Antibody variants against a transglycosylase SLT domain-containing protein

The target is a transglycosylase SLT domain-containing protein from Rhodospirillales.

Target sequence: MMILYLKCMLAVAAATSLPPRVLPVIQAIEGGRVGMARADANGTEDLGVMQVNSLWLPALAARAMLTEGETRQRLINDPCFNIAAAALILRTYLAETHGALLPAIGDYHSHTPALNAAYLAQAEQTAARLFNTPDR

Starting antibody Fv, numbered sequentially along each chain: VH: EVQLVQSGAEVKKPGESLKISCKGSGYKSKDYAFGWVRQMPGKGLEWMGIINLLNSFTRYSPSFQGQVTISADKSISTAYLQWSSLKASDTAMYYCARHNLTFGISIIFDYWGQGTLVTVSS VL: QSVLTQPPSVSGAPGQRVTISCTGSSSNIGRGHLVHWYQQLPGTAPKLLIYGNNYRPSGVPDRFSGSKSGTSASLAITGLQSEDEADYYCQSYDDSLSGGVFGGGTKLTVL

Predicted starting complex, target first:
Amino acid sequence: MMILYLKCMLAVAAATSLPPRVLPVIQAIEGGRVGMARADANGTEDLGVMQVNSLWLPALAARAMLTEGETRQRLINDPCFNIAAAALILRTYLAETHGALLPAIGDYHSHTPALNAAYLAQAEQTAARLFNTPDR
Amino acid sequence: EVQLVQSGAEVKKPGESLKISCKGSGYKSKDYAFGWVRQMPGKGLEWMGIINLLNSFTRYSPSFQGQVTISADKSISTAYLQWSSLKASDTAMYYCARHNLTFGISIIFDYWGQGTLVTVSS
Amino acid sequence: QSVLTQPPSVSGAPGQRVTISCTGSSSNIGRGHLVHWYQQLPGTAPKLLIYGNNYRPSGVPDRFSGSKSGTSASLAITGLQSEDEADYYCQSYDDSLSGGVFGGGTKLTVL
């Protein structure tokens, strides 16, 4: 119950060769939901369950064979489409980091070193909360 | 029960036009595209292009851009491949294959039609 | 002349292990793009054998496995059987061509 859209996340992780825990951790941090479009200060939006940034719309639309408008609507309203888009973004960052998973997860939020590091620290704490039972 | 059923074999002369078809069934078409793949006699697989059935958006391999036309009729879940003027070098087996657009970050052909043999000879 | 290079043929005896290589470049496999494998039995259409580097669709035996390293990928077949005699194709995405590319194909002969 703590992991939303688990069936889709597992299918996407398999199809994209991502560890199965990565997408649930990002979703839990981002806190997005179906129907959500959150404006950012720089004139972009964060869309849907994984809070996919609208800067990715041209690249995602090309890959999905949709217009940017159709892609935006699918990101907002289709959780499996949104999760698959987040996986593409992570695969892109994995290529940039030469396969280094933790830096790629940090890049999902920001390439700014301080923001990247803060996000990665939050991801590690969130993974512990979601997947590791407390031993206290 | 996912099925991709292609039209039958064709024997044509150079300069003739041709339109072959691929009909999908057993799934909801909104999440799938159809790719066309050529296999020349004794040769490997060549990706020709892909079409989203719902909006008719089409992407061609550079080698096939301008050489063929890919189209669709979404009302009958059918994709088409057509030539305005066939050449003897178009003699090949032509496959259609299904790609899941929801996982569209990589082109994966999970189901294939039986193939349509096109023979072009004078 | 394929963007992805495969050996034209490989062979093995029943029960043996064989590997089929797929060598790309920095614009495809080396960029980190996923590798898929297709099996084409004689006289039949291709079918999906491996996707996402190493995942098997339902119905594919676990003696088929895939791997990827650097600019190359490999399909391994253990416990080789006569029914494995087929052509095998790798496929990946290529940034320079903005699309999917197939390897040249490998004919597997079971001795």
């Amino acid at each position: 119950m703590m992991i939303l859209y688990l069936k889709c996340m597992l299918a996407v992780a398999a199809a994209t060769s991502l560890p199965p825990r990565v997408l649930p951790v990002i979703q839990a941090i981002e806190g997005g939901r179906v129907g959500m479009a959150r404006a950012d200060a720089n004139g972009t939006e964060d869309l849907g369950v994984m809070q996919v940034n609208s800067l990715w719309l041209p690249a995602l639309a090309a890959r999905a064979m949709l217009t940017e408008g159709e892609t935006r609507q699918r990101l907002i309203n289709d959780p499996c489409f949104n999760i698959a888009a987040a996986a593409l973004i992570l695969r892109t960052y994995l290529a940039e980091t030469h396969g280094a998973l933790l830096p790629a997860i940090g890049d999902y939020h920001s390439h700014t070193p301080a923001l990247n590091a803060a996000y990665l620290a939050q991801a590690e704490q969130t993974a512990a909360r979601l997947f590791n039972t407390p031993d206290r | 029960e996912v099925q991709l059923v292609q039209s039958g074999a064709e024997v044509k002369k150079p300069g003739e036009s041709l339109k072959i078809s691929c009909k999908g069934s057993g799934y909801k078409s909104k999440d799938y595209a159809f790719g066309w793949v050529r296999q020349m006699p004794g040769k490997g697989l060549e990706w020709m292009g892909i079409i989203n059935l719902l909006n008719s958006f089409t992407r061609y391999s550079p080698s096939f851009q301008g050489q063929v036309t890919i189209s669709a009729d979404k009302s009958i879940s059918t994709a088409y491949l057509q030539w305005s003027s066939l050449k003897a070098s178009d003699t090949a087996m032509y496959y259609c294959a299904r790609h899941n657009l929801t996982f569209g970050i990589s082109i994966i052909f999970d189901y294939w039609g039986q193939g349509t043999l096109v023979t072009v000879s004078s | 002349q394929s963007v992805l290079t495969q050996p034209p043929s490989v062979s093995g005896a029943p029960g043996q292990r064989v590997t089929i290589s797929c060598t790309g470049s920095s614009s495809n496999i080396g960029r980190g793009h996923l590798v898929h494998w297709y099996q084409q039995l004689p006289g039949t259409a291709p079918k999906l054998l491996i996707y996402g580097n190493n995942y098997r669709p339902s119905g594919v035996p676990d003696r088929f496995s895939g791997s990827k390293s650097g600019t190359s990928a490999s399909l391994a077949i253990t416990g080789l059987q006569s029914e494995d005699e087929a052509d095998y194709y790798c496929q990946s995405y290529d940034d320079s061509l903005s699309g999917g590319v197939f390897g040249g194909g490998t004919k597997l002969t079971v001795l």

All structures and binding outcomes here are computed, and none is measured.

Step 1 is heavy-chain F57W, after which predicted affinity is far lower. In the starting design, this CDR-H2 phenylalanine rests against target M65, L66 and T67. With tryptophan the complex cannot be modelled reliably, perhaps because the rigid double ring does not fit. The starting design remains the incumbent, the best so far and the basis for the next step.

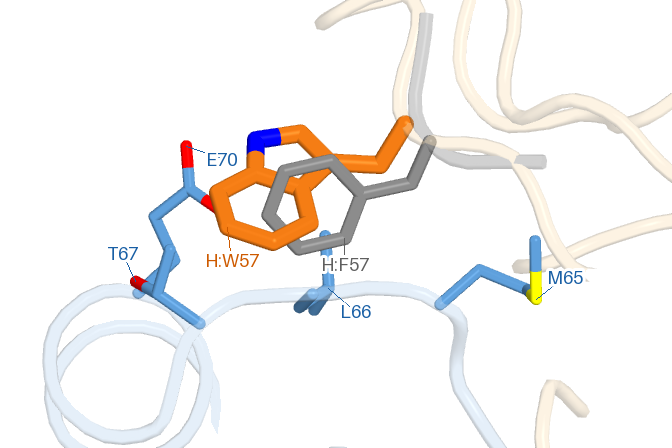
Heavy-chain F57W beside target M65, L66, T67 and E70, with the old side chain gray, the new one orange and target residues blue. These views use one predicted model apiece and draw its polar contacts as dashes; a bond that most other predictions lack is treated as absent in the text.

Following heavy-chain F57R in step 2, the antibody is expected to bind about as tightly as the incumbent. Arginine gives up the ring's packing and forms a salt bridge with target E70, apparently an even trade. The incumbent stands.

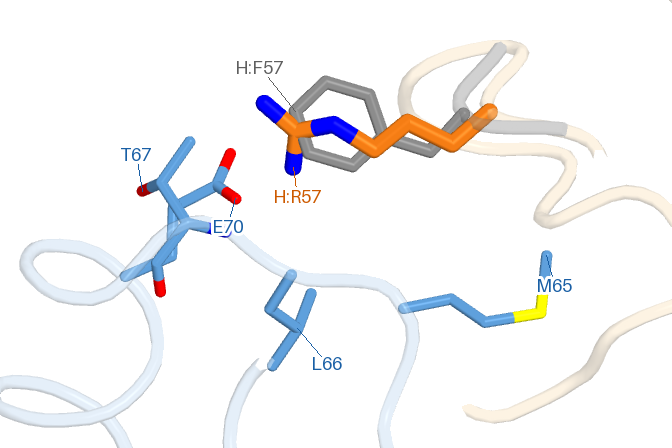
Heavy-chain F57R with target M65, L66, T67 and E70.

In step 3, heavy-chain N52W + I105Y sharply lowers predicted affinity. In the incumbent, heavy-chain N52 lies against target M65 and hydrogen-bonds to its backbone. Heavy-chain I105, in CDR-H3, meets target T16 and L88 and bonds through its own backbone to target R63. The variant yields no trustworthy structure, and this step cannot separate the two enlargements. Both are dropped.

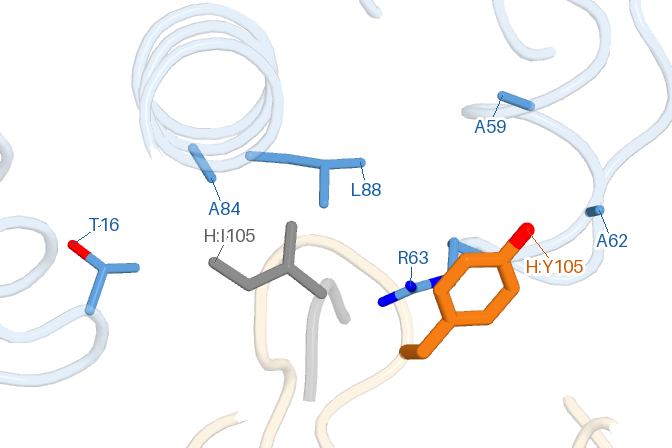
Heavy-chain I105Y laid onto the earlier design's pose, near target T16, R63, A84 and L88.

With heavy-chain F57R + light-chain H33N in step 4, the target is predicted to be bound better. Heavy-chain R57 again pairs with target E70. In CDR-L1, asparagine hydrogen-bonds to target R63, which histidine only grazes. Meanwhile target M65 loses its hydrogen bond with heavy-chain N52 and its packing with heavy-chain L101. Since F57R alone is neutral, the gain likely comes from H33N, by itself or together with the arginine. Both mutations carry forward.

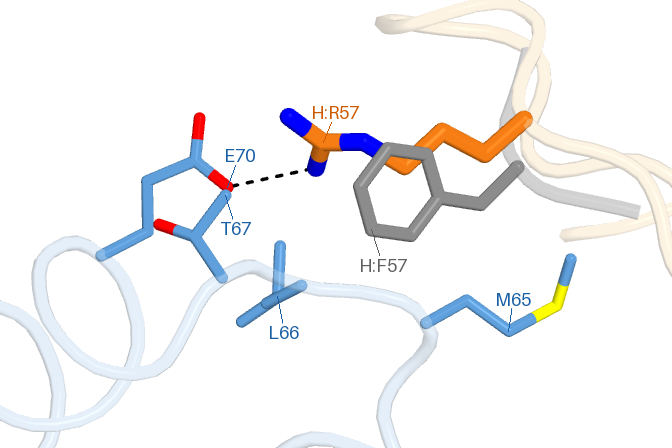
Heavy-chain F57R beside target M65, L66, T67 and E70.

Step 5, heavy-chain I105Y alone, is modelled to bind about the same as the new incumbent. Tyrosine keeps isoleucine's backbone bond to target R63 and its contacts with A84 and L88. It also lies against target L60, R63, F81 and A85 and hydrogen-bonds to the F81 backbone. The wider contact brings no evident benefit, so isoleucine stays. This tolerance points toward heavy-chain N52W as the trouble in step 3, although the background differs.

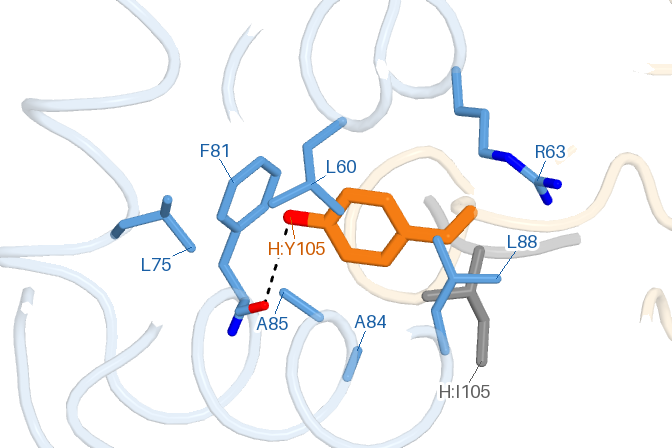
Heavy-chain I105Y among target L60, R63, F81, A84, A85 and L88.

The computed outcome of step 6, light-chain Y51V, is an improvement. Both side chains at this framework position sit against target A15. Compact valine may suit that small helical residue better, but the contacts do not explain the gain. Valine joins the incumbent.

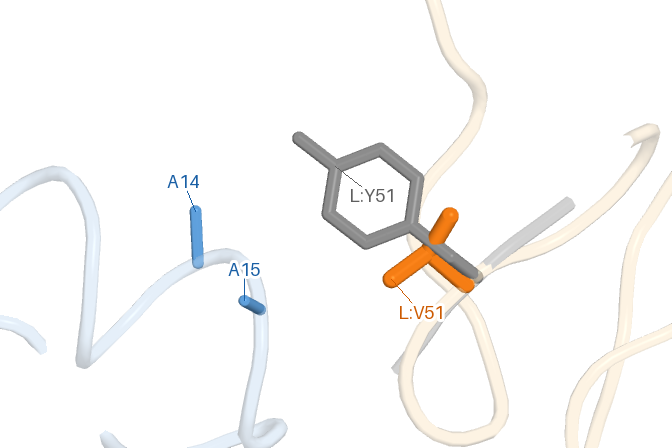
Light-chain Y51V with target A14 and A15.

After heavy-chain T58S + L101I in step 7, predicted affinity is about the same. Serine loses threonine's faint touch on target M65, while isoleucine, like leucine, merely skims target A64, R74 and F81. Elsewhere, light-chain N53 gains packing with target S17 and heavy-chain I105 loses it with target T16. These conservative mutations at marginal contacts seem to matter little, and neither is kept.

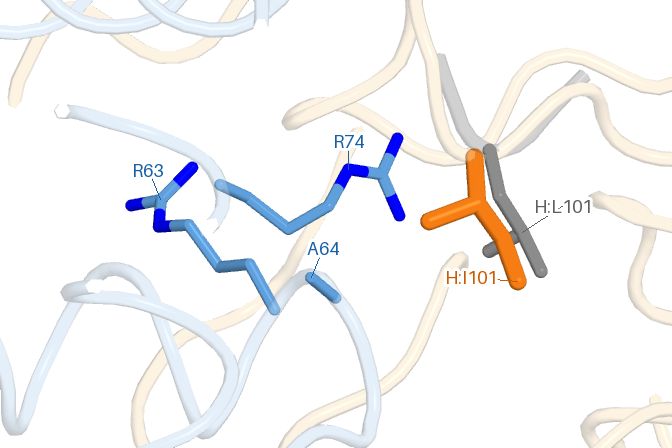
Heavy-chain L101I near target R63, A64 and R74.

In step 8, heavy-chain I107W raises predicted affinity above the incumbent's. This CDR-H3 isoleucine has no lasting contact with the target, whereas tryptophan, with its ring NH donor, hydrogen-bonds to the backbone of target R63. Heavy-chain I105 gains target A64 and A85 while leaving T16, and light-chain L34 gains target L88. The new bond may seat the loops more snugly against the target's helices. Tryptophan carries forward.

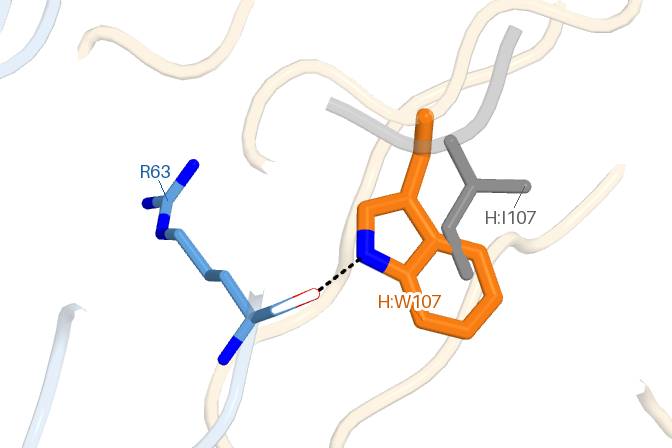
Heavy-chain I107W with target R63.

Following light-chain D95K in step 9, the target is expected to be bound far less well. The CDR-L3 aspartate forms a salt bridge with target R63. Lysine finds no stable partner, and light-chain L34 slips off target L88. Replacing an attraction with a like charge plausibly explains the loss. Aspartate stays.

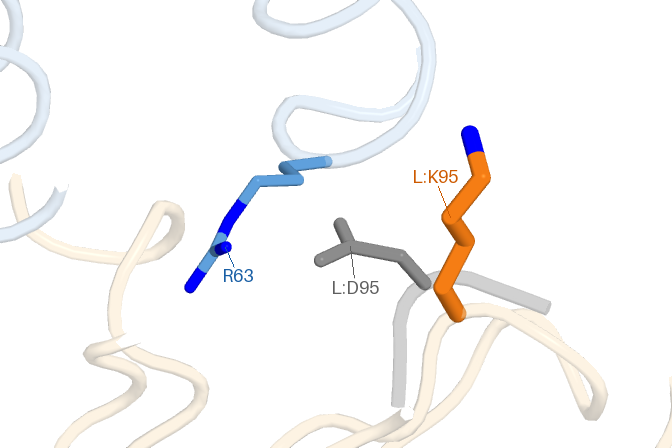
Light-chain D95K with target R63.

Step 10, heavy-chain N52F, is modelled to bind worse than the incumbent. Asparagine lies against target M65, and phenylalanine extends that contact to L66, so the contacts alone do not account for the decline. A small polar residue may fit better beside this target loop, and asparagine is retained.

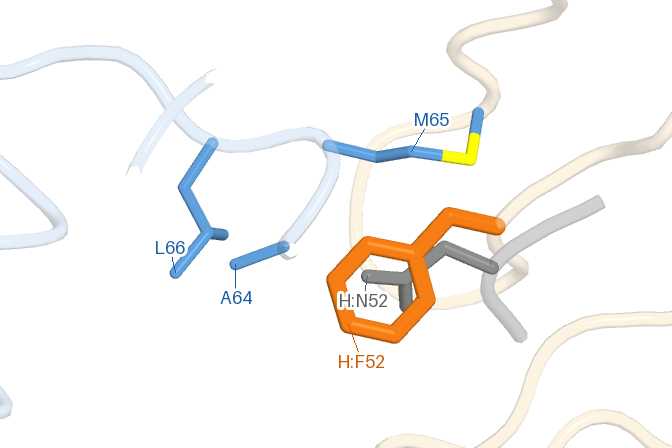
Heavy-chain N52F beside target A64, M65 and L66.

The predicted outcome of step 11, heavy-chain N52I, is a loss. Isoleucine still meets target M65, as heavy-chain W107 now does too. However, heavy-chain D31 loses its salt bridge to target R74, heavy-chain N55 its bond to the target M65 backbone, and light-chain N53 its packing with target S17. As with phenylalanine, hydrophobic bulk seems poorly accommodated, and the incumbent stands.

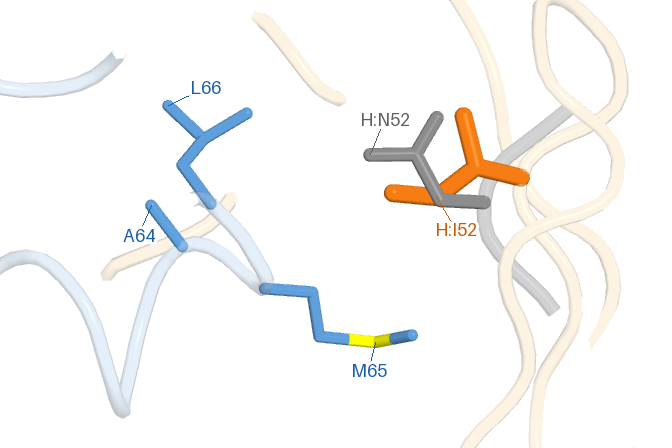
Heavy-chain N52I beside target A64, M65 and L66.

After light-chain G52R in step 12, computed affinity is lower. This CDR-L2 glycine only brushes target A15, T16 and S17. Arginine lies across target A14 and A15, hydrogen-bonds to the A14 backbone and bonds through its own backbone to S17. Heavy-chain R59 also gains packing with target A62. Yet heavy-chain I105 loses target A64 and A85, and light-chain L34 loses target L88, suggesting that the local gains cost a better fit elsewhere. Glycine stays.

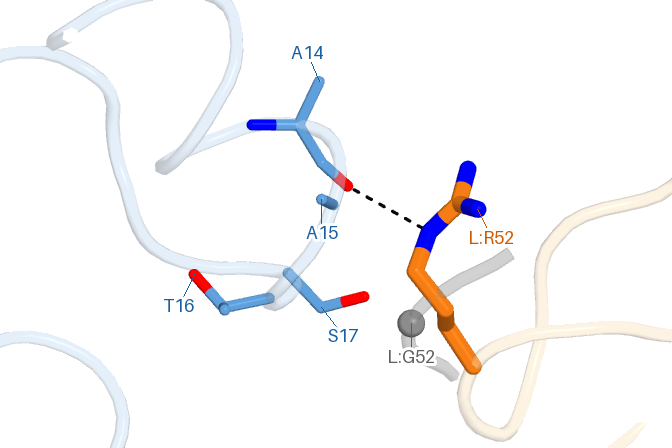
Light-chain G52R with target A14, A15, T16 and S17.

Following light-chain G52L in step 13, the antibody is expected to bind far less tightly. No dependable bound arrangement emerges. Leucine probably lacks room where glycine approaches target A15, T16 and S17, and it is not adopted.

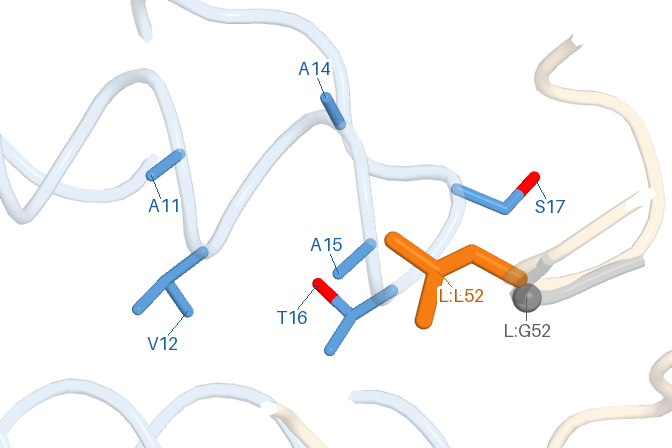
Light-chain G52L laid onto the earlier design's pose, near target A14, A15, T16 and S17.

In step 14, light-chain G52S lowers predicted affinity. Serine adds a hydrogen bond to the backbone of target A15, but heavy-chain I105 and light-chain L34 lose the same packing as with arginine. Even a small side chain here appears to shift the antibody, so the incumbent keeps glycine.

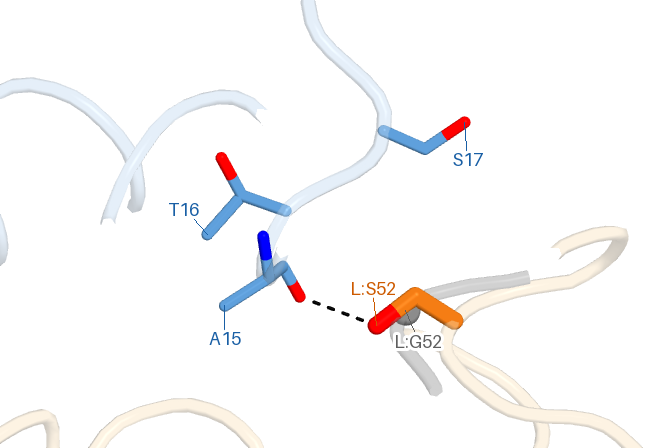
Light-chain G52S with target A15, T16 and S17.

With heavy-chain W107Y in step 15, the target is predicted to be bound less well. Tyrosine only grazes target R63 and M65 and lacks tryptophan's bond to the R63 backbone. Heavy-chain I105 also loses target A64, and light-chain L34 loses target L88. An aromatic ring seems insufficient without a suitably placed donor. Tryptophan remains.

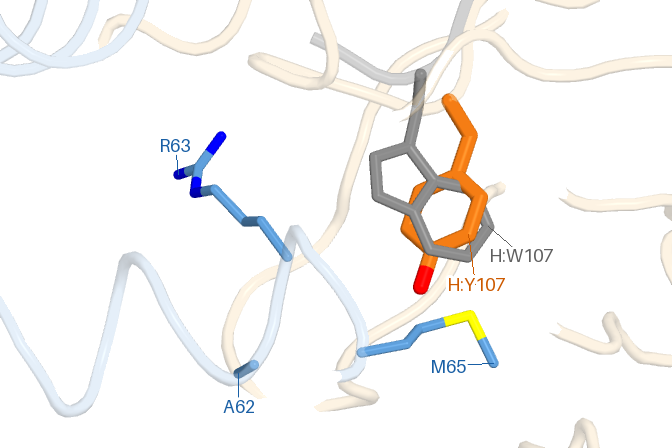
Heavy-chain W107Y near target A62, R63 and M65.

Step 16, light-chain N54P + Y93T, is modelled to bind far worse than the incumbent. Proline forfeits asparagine's hydrogen bond to target S17, and threonine loses tyrosine's packing against target R63. Heavy-chain W107 loses its bond to the target R63 backbone, and heavy-chain I105 leaves target A64 and A85. New heavy-chain contacts with target M65 and T16 apparently do not compensate. Neither mutation can be singled out, and neither is kept.

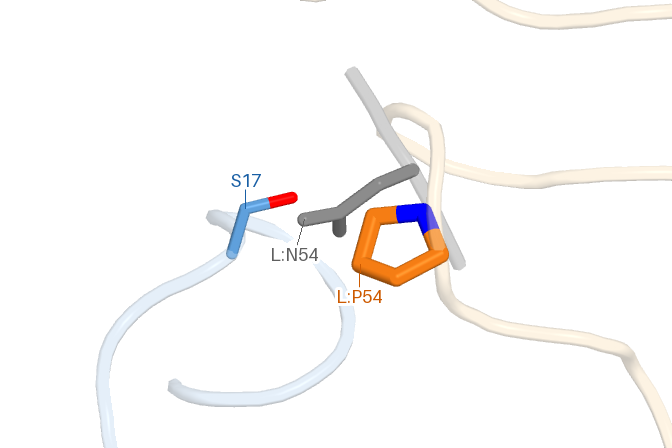
Light-chain N54P with target S17.

The best design overall is the incumbent from step 8, carrying heavy-chain F57R + I107W and light-chain H33N + Y51V. It is predicted to bind far better than the start, and its interface is modelled with confidence.

Final sequence: VH: EVQLVQSGAEVKKPGESLKISCKGSGYKSKDYAFGWVRQMPGKGLEWMGIINLLNSRTRYSPSFQGQVTISADKSISTAYLQWSSLKASDTAMYYCARHNLTFGISWIFDYWGQGTLVTVSS VL: QSVLTQPPSVSGAPGQRVTISCTGSSSNIGRGNLVHWYQQLPGTAPKLLIVGNNYRPSGVPDRFSGSKSGTSASLAITGLQSEDEADYYCQSYDDSLSGGVFGGGTKLTVL

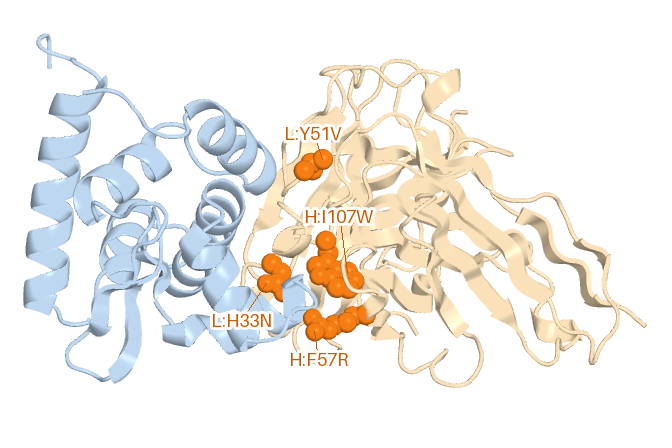
The whole final complex, with the target pale blue, the antibody pale orange and side chains that differ from the start as orange spheres.

The predictions favor a binder that surrounds target R63: an acid at light-chain 95 for its charge, asparagine at light-chain 33 for a hydrogen bond, and tryptophan at heavy-chain 107 for its backbone. Light-chain Y93 also lies against this arginine, though its contribution is not isolated. Hydrophobic side chains cover the target's helices, with heavy-chain I105 (or tyrosine) on target F81, A84, A85 and L88, heavy-chain F103 on target A11 and V12, and light-chain V51 on target A15. Near the target's M65 loop, the predictions prefer asparagine at heavy-chain 52 and accept either phenylalanine's packing or arginine's salt bridge at heavy-chain 57.

They disfavor a positive charge at light-chain 95, hydrophobic bulk at heavy-chain 52, tryptophan at heavy-chain 57, and every replacement tried for light-chain G52. Added local contacts bring no predicted gain when they come with poorer packing against target A64, A85 and L88.